A nanobody against a RapZ C-terminal domain from Lentzea

A phenylalanine at the end of a helix marks this site on a RapZ C-terminal domain-containing protein from Lentzea. Beside it runs another helix bearing both polar and nonpolar side chains.

Target: MKNTVLYRLISFSYLHNQPPEADLLFDVRRTMHEPPVFAGDLAGVDGRDHEVQQAVMAHPTAEAVVHLGTVFADTMSFQDKSCVIAIGCSHGRHRSVALVERLASELARFGLPTDVRHMRLELLENPPAGGGVG

Starting nanobody: QVQLVESGGGVVQAGGSLRLSCAASGSLSPHRAMAWYRQAPGNVRRLVAAIRSGNGITNYEDSVRGRFTISRDNAENTVSLQMNSLKPEDTAIYYCNVYQLDLSRIGPIESWGQGTQVTVSS

Co-folded model of the target and the binder:
């Protein structure tokens, strides 16, 4: 029964996706600069990687985003309602993905089941059909 | 601050049962989950089962679903783990955990028990 309410968490790219409809949306482009390591040693991985997550979570804004998302989901759960929380950054590969992963981990530890989508990563892994007009 | 006192660990034959108990005291938020985690030698600590305050939503690791049952007392200060049909791979240190929000601060408040050993012999 109702133990199946899922909290939907979406990461996206402001450069490559249309921002999704969400009940709560965090735009971290201005408030969290991209660490230089994402152009260097971590350029070949995305925010599902633990080192990327550690680098992102070192920023104090990251803790605030995860906390506020958790408070919102908790509040919705006492009303027996699901919600959609979206987090966007410029490229949609590191910051927003890492934040969604950490928020999902936080909610799981807090006993709230989640459904995760990484919109930019979906495009990279399943690119649209080729340029054929048909 | 939250204090956690675990009990109920021990040695048991495969197929047997144990019941773990964890009593929490201190500043408990209604915005919390109480949980059991376990850590086998050489492995990371992993969630076994959790139960939310209030609505009682439960969450179980797949390998224990149907064999373990997490429950709480009416005051929600004590959580128990009934472990049935135990297997040698259930051998681990089991830790009680409280994970809670204080809405007046940023960041969760997490507390751990000291752990209780469960050993399942074949």
């Amino acid at each position: 029964m109702k133990n199946t309410v899922l909290y939907r968490l979406i990461s996206f790219s402001y450069l490559h996706n249309q921002p999704p409809e969400a009940d709560l949306l965090f735009d971290v482009r201005r408030t969290m600069h991209e660490p230089p390591v994402f152009a260097g040693d971590l350029a070949g991985v995305d925010g599902r990687d633990h080192e990327v997550q550690q680098a992102v979570m070192a920023h104090p804004t990251a803790e605030a985003v995860v906390h506020l998302g958790t408070v919102f989901a908790d509040t919705m759960s006492f009303q027996d309602k699901s919600c959609v929380i979206a987090i966007g950054c410029s490229h949609g590969r590191h910051r927003s993905v890492a934040l969604v992963e950490r928020l999902a981990s936080e909610l799981a530890r807090f006993g709230l089941p989640t459904d995760v989508r990484h919109m930019r990563l979906e495009l990279l892994e399943n690119p649209p059909a080729g340029g054929g007009v048909g | 601050q939250v204090q956690l006192v675990e009990s109920g660990g021990g040695v048991v034959q495969a197929g047997g049962s144990l019941r773990l108990s964890c009593a929490a005291s201190g500043s408990l938020s209604p915005h919390r989950a109480m949980a059991w985690y376990r850590q086998a030698p050489g492995n990371v600590r992993r969630l076994v089962a959790a139960i939310r305050s209030g609505n009682g939503i439960t969450n179980y690791e797949d390998s224990v679903r149907g064999r373990f049952t997490i429950s709480r007392d009416n005051a929600e200060n004590t959580v128990s783990l009934q472990m049935n049909s135990l297997k040698p791979e259930d051998t681990a240190i089991y830790y009680c955990n409280v994970y809670q929000l204080d809405l007046s601060r940023i960041g969760p408040i997490e507390s751990w028990g000291q752990g209780t050993q469960v050993t399942v012999s074949s």

All structures and effects described here are computed from predicted complexes, not measured. Numbering is sequential along each chain and follows no antibody scheme.

At the start, the nanobody's Ala33, Arg52, Tyr99 and Leu101 surround that phenylalanine, target Phe110. Its His31 and Arg52 make polar contacts with target Asp74. Every swap is made in the nanobody and compared with the running best.

1. Ala33Val is predicted to make the nanobody bind better. This CDR1 position still rests on target Phe110, and two extra methyl groups probably fill the space more snugly. Nearby, the nanobody's Pro30 gains target Phe78 and its His31 gains Val71 and Thr75, although Arg52 and Leu101 each give up a contact. This mutant becomes the running best.

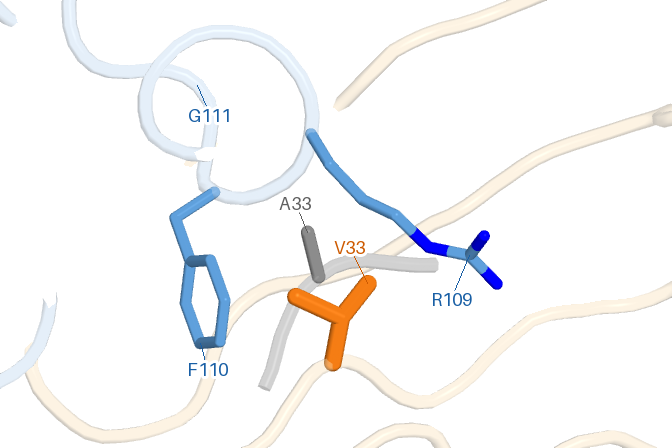
Ala33Val beside target Arg109, Phe110 and Gly111, with the old side chain gray, the new one orange and target residues blue. Only one of the repeated predictions is pictured each time, with dashes for its possible hydrogen bonds; the text goes by what most predictions agree on, which may be fewer bonds.

2. With Arg32Lys/Gly56Trp/Leu101Ile present, the predicted hold on the target stays about the same. Position 32 only grazes target Phe110, and position 56 finds no lasting partner. In CDR3, isoleucine keeps leucine's contacts with target His67, Thr70, Val71 and Phe110, as suits a nonpolar residue of equal size. The swaps are not kept.

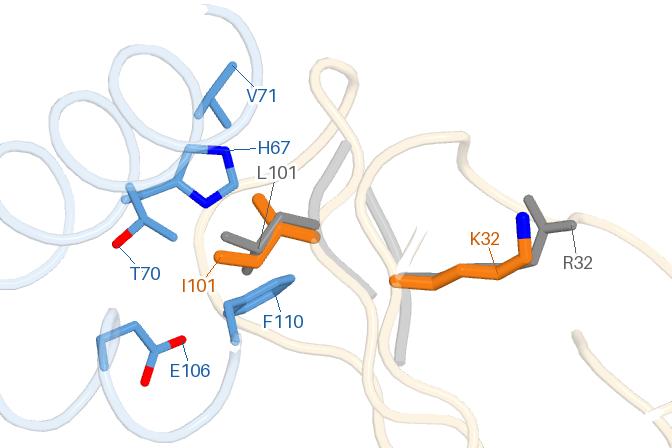
Leu101Ile and Arg32Lys with target His67, Thr70, Val71 and Phe110.

3. Predicted binding by Asn97Ile/Tyr99Phe/Leu101Ile falls far behind the running best, and no reliable complex emerges. Phenylalanine lacks the hydroxyl with which Tyr99 can hydrogen-bond to target Glu106, while isoleucine removes a polar group near target Arg109. Since Ile101 was tolerated in mutant 2, suspicion falls on these two CDR3 swaps, but neither is isolated.

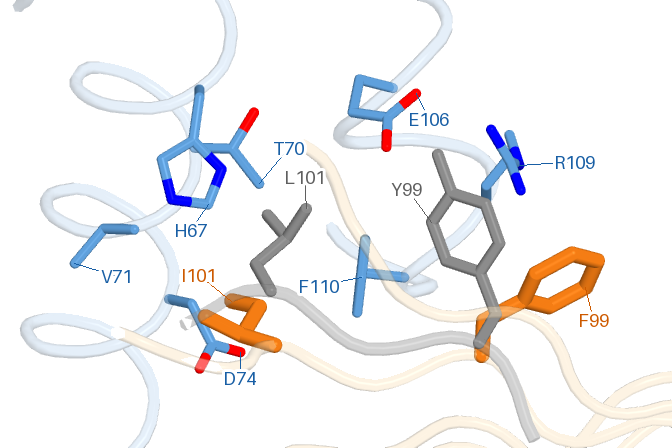
Leu101Ile and Tyr99Phe with target Val71, Glu106, Arg109 and Phe110.

4. With Leu103Phe, modelled binding suffers. Both side chains lie against target Val71, so the ring brings CDR3 no new partner, and the nanobody's Pro30 loses target Phe78. The added bulk may disturb the fit. Leucine stays.

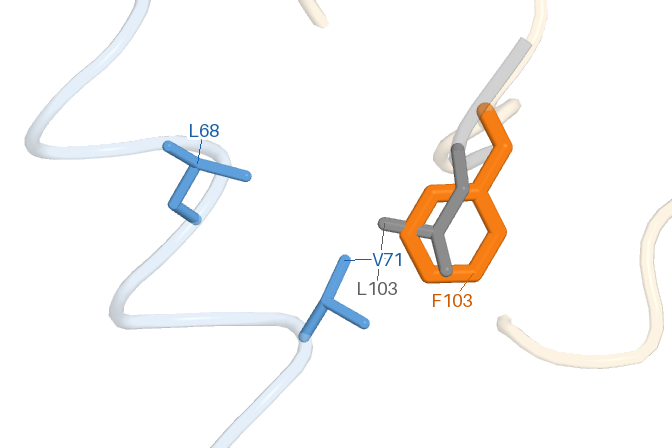
Leu103Phe beside target Leu68 and Val71.

5. The computed consequence of Tyr99Pro is weaker binding. Tyrosine spans target Glu106, Arg109 and Phe110, whereas proline reaches only Phe110 and cannot make the hydrogen bond to Glu106. The nanobody shifts, and its His31 loses a hydrogen bond to target Asp74. New polar contacts elsewhere evidently do not compensate.

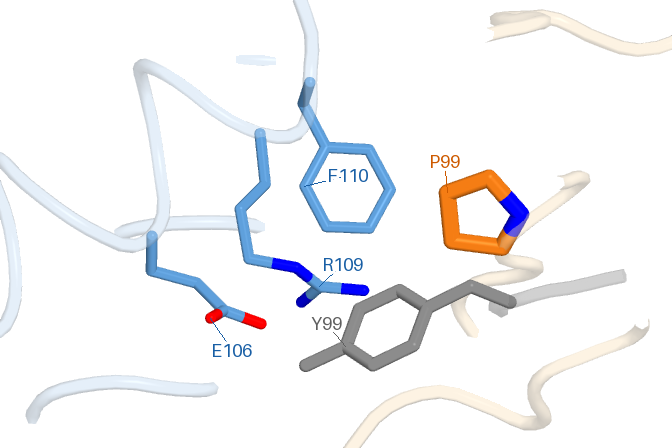
Tyr99Pro with target Glu106, Arg109 and Phe110.

6. In the modelled complex, Pro30Met/Ile57Lys/Asp102Glu binds more favorably than the running best. Met30 keeps the contact with target Phe78, Lys57 in CDR2 forms a salt bridge with target Asp80, and Glu102 preserves a backbone hydrogen bond to target His67. The nanobody's Tyr37 and Asn97 also gain hydrogen bonds to target Arg109, and its Asn55 gains one to the backbone of target Ser77. The credit cannot be divided, and all three swaps are carried forward.

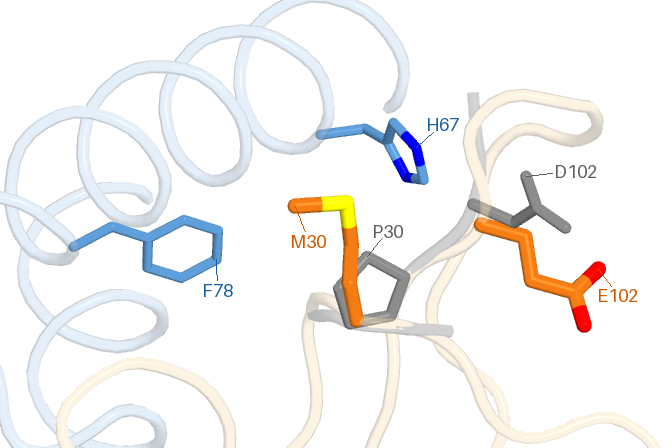
Pro30Met and Asp102Glu with target Phe78 and His67.

7. Tyr99Asp is predicted to make the nanobody bind worse. Aspartate forms a salt bridge with target Arg109 and still touches Phe110, but it loses Glu106, whose charge it shares. The nanobody's Tyr37 and Asn97 also release Arg109. An ion pair seems a poor exchange for tyrosine's broad ring and hydrogen bond.

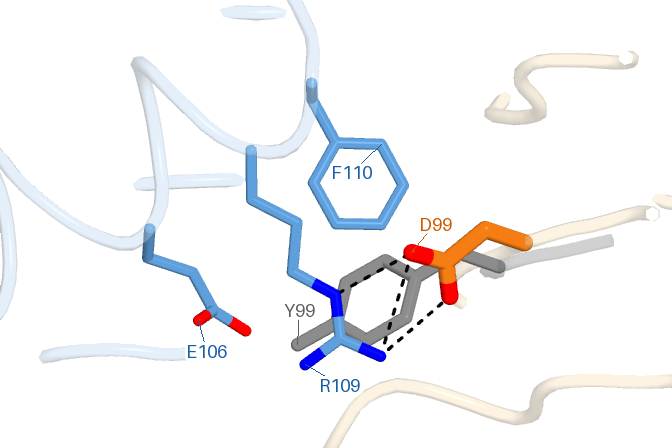
Tyr99Asp with target Glu106, Arg109 and Phe110.

8. Once Leu28Ile/Tyr99Arg/Glu102Leu is introduced, the predicted hold loosens greatly, leaving no dependable placement. Leu28 had no stable contact, and Glu102 bonded through its backbone. Replacing Tyr99, with a positive charge close to target Arg109, is the likeliest cause, though it is not tested alone.

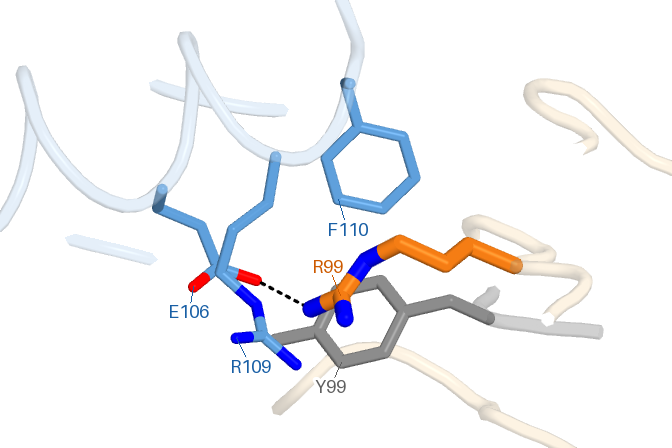
Tyr99Arg with target Glu106, Arg109 and Phe110.

9. Computed binding by Glu102Lys/Arg105Asn/Ile106Tyr trails the running best by a wide margin. Positions 102 and 105 retain their backbone bonds to target His67. However, Ile106 lay across target Glu63, Ala64 and His67, whereas tyrosine touches only Ala64, and the neighboring Gly107 loses its bond to His67. The ring may fit this helix badly, although the two charge changes could also contribute.

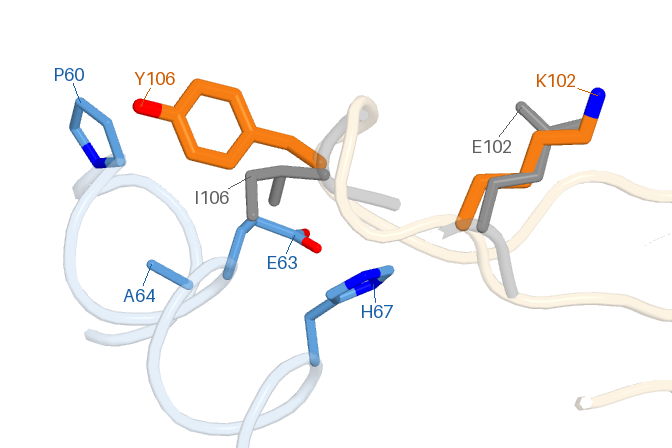
Ile106Tyr and Glu102Lys with target Glu63, Ala64 and His67.

10. With Arg52Thr, predicted binding improves. In the running best, this CDR2 arginine no longer has its original salt bridge and simply lies against target Phe110 and Leu112. Threonine keeps Phe110 with a much shorter side chain, perhaps letting the surfaces settle together. The nanobody's His31, Lys57 and Ile106 gain packing against target Asp74, Gly111 and Leu68, respectively, while two hydrogen bonds and His31's contact with Phe78 disappear. Thr52 joins the running best.

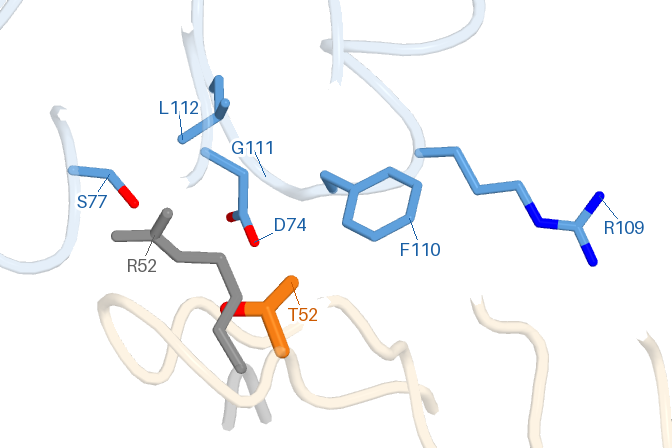
Arg52Thr with target Asp74, Phe110, Gly111 and Leu112.

11. For Arg32Ser/Val33Pro/Ser53Gly, the prediction is much weaker binding, with no credible docked arrangement. Arg32 and Ser53 only brushed the target, but Val33 pressed on target Phe110. Proline removes a backbone NH and glycine adds flexibility, so the loops may lose their shape. No single swap can be blamed.

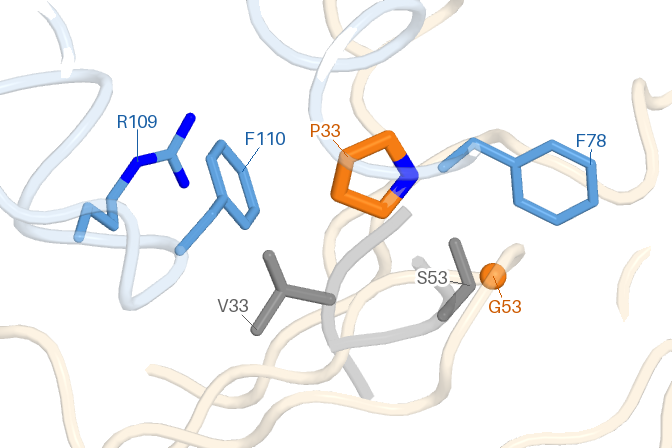
Val33Pro and Ser53Gly with target Phe78, Arg109 and Phe110.

12. In the computed complex, Thr52Leu binds less favorably than the running best. Leucine keeps target Phe110 and adds Gly111, so lost contacts do not explain the result. Threonine has now outperformed both arginine and leucine, suggesting that this position suits a compact side chain.

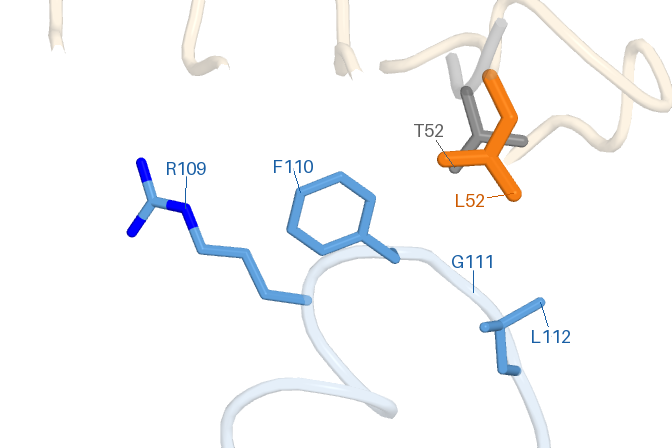
Thr52Leu with target Phe110, Gly111 and Leu112.

13. Leu103Thr makes little difference to predicted binding. Leucine by now only skims target Val71, and threonine does the same. Together with mutant 4, this suggests a peripheral position that accepts a smaller residue more readily than a larger one. The running best is unchanged.

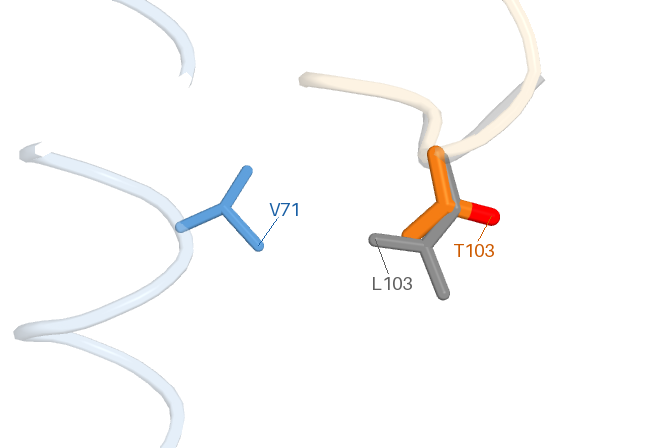
Leu103Thr beside target Val71.

14. With Ser53Asp/Arg105Ser/Gly107Leu in place, the modelled hold loosens. Asp53 loses serine's faint contact with target Phe78, while Ser105 keeps its backbone bond to target His67. Leu107 reaches target Glu63 but forfeits glycine's bond to His67. The nanobody's Ile106 picks up such a bond, yet stops packing against His67 and Leu68. Glycine may allow a turn that leucine distorts, though the swaps are not separated.

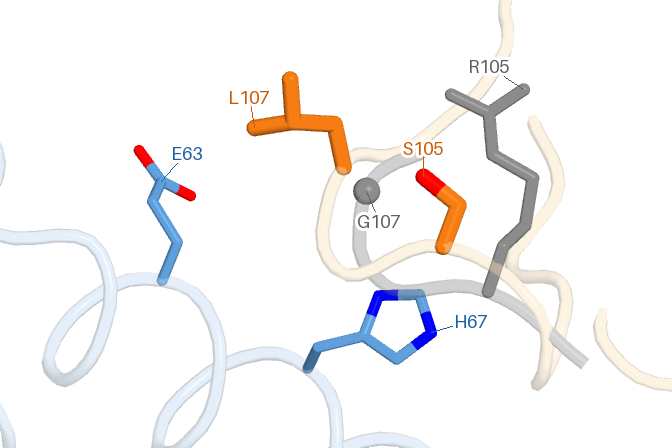
Gly107Leu and Arg105Ser with target Glu63 and His67.

15. Predicted binding by Ser53Asp/Lys57Arg/Arg105Leu falls short of the running best. Lys57 rested on target Gly111, whereas arginine makes a salt bridge with Asp74 and hydrogen bonds to Ser77 and the backbone of Phe110 and Gly111. Against these gains, Leu105 loses the backbone bond to target His67, Ile106 loses target Leu68, and Asp53 has no stable partner. A rich network at one position does not guarantee a better whole.

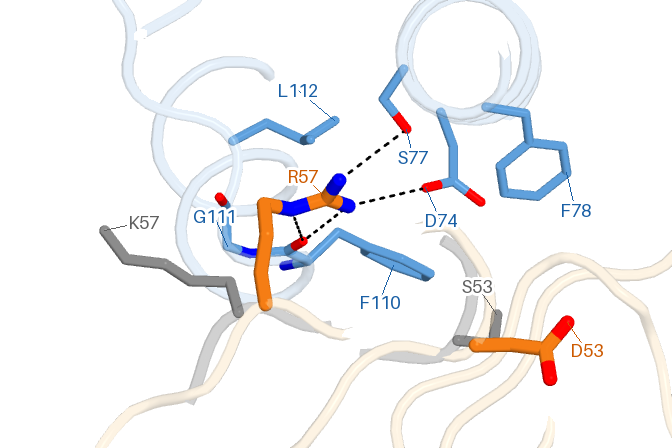
Lys57Arg and Ser53Asp with target Asp74, Ser77, Phe78, Phe110 and Gly111.

The best design overall is mutant 10, which carries Pro30Met/Ala33Val/Arg52Thr/Ile57Lys/Asp102Glu. It is predicted to bind far better than the starting nanobody, with a confidently modelled interface.

Best design: QVQLVESGGGVVQAGGSLRLSCAASGSLSMHRVMAWYRQAPGNVRRLVAAITSGNGKTNYEDSVRGRFTISRDNAENTVSLQMNSLKPEDTAIYYCNVYQLELSRIGPIESWGQGTQVTVSS

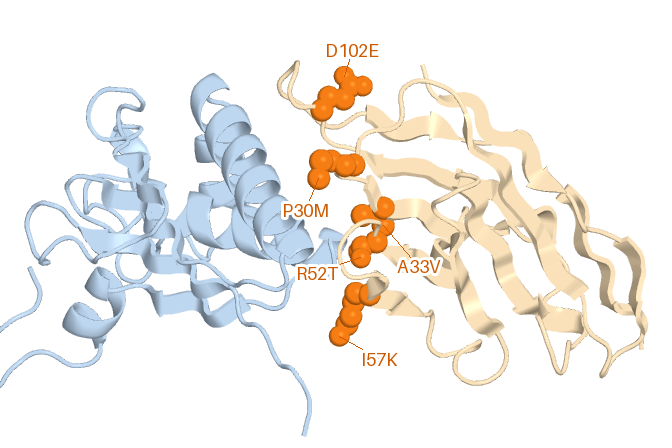
The whole complex, with the target pale blue, the nanobody pale orange and side chains that differ from the start as orange spheres.

The predictions favor a nanobody that encloses target Phe110 with compact, branched side chains at 33 and 52, an aliphatic residue at 101, and tyrosine at 99, which also hydrogen-bonds to target Glu106. Along the other helix, the favored design places Met30 on target Phe78, bonds His31 to Asp74 and lays Ile106 across Glu63 to Leu68. The backbones of nanobody residues 102, 105 and 107 hold target His67, and the nanobody's Glu110 pairs with target Arg109.

The predictions discourage replacing Tyr99 or enlarging positions 52 and 103 and, less certainly, putting proline at 33 or bulk at 106 and 107. They favor preserving close packing and backbone hydrogen bonds over trading them for new salt bridges.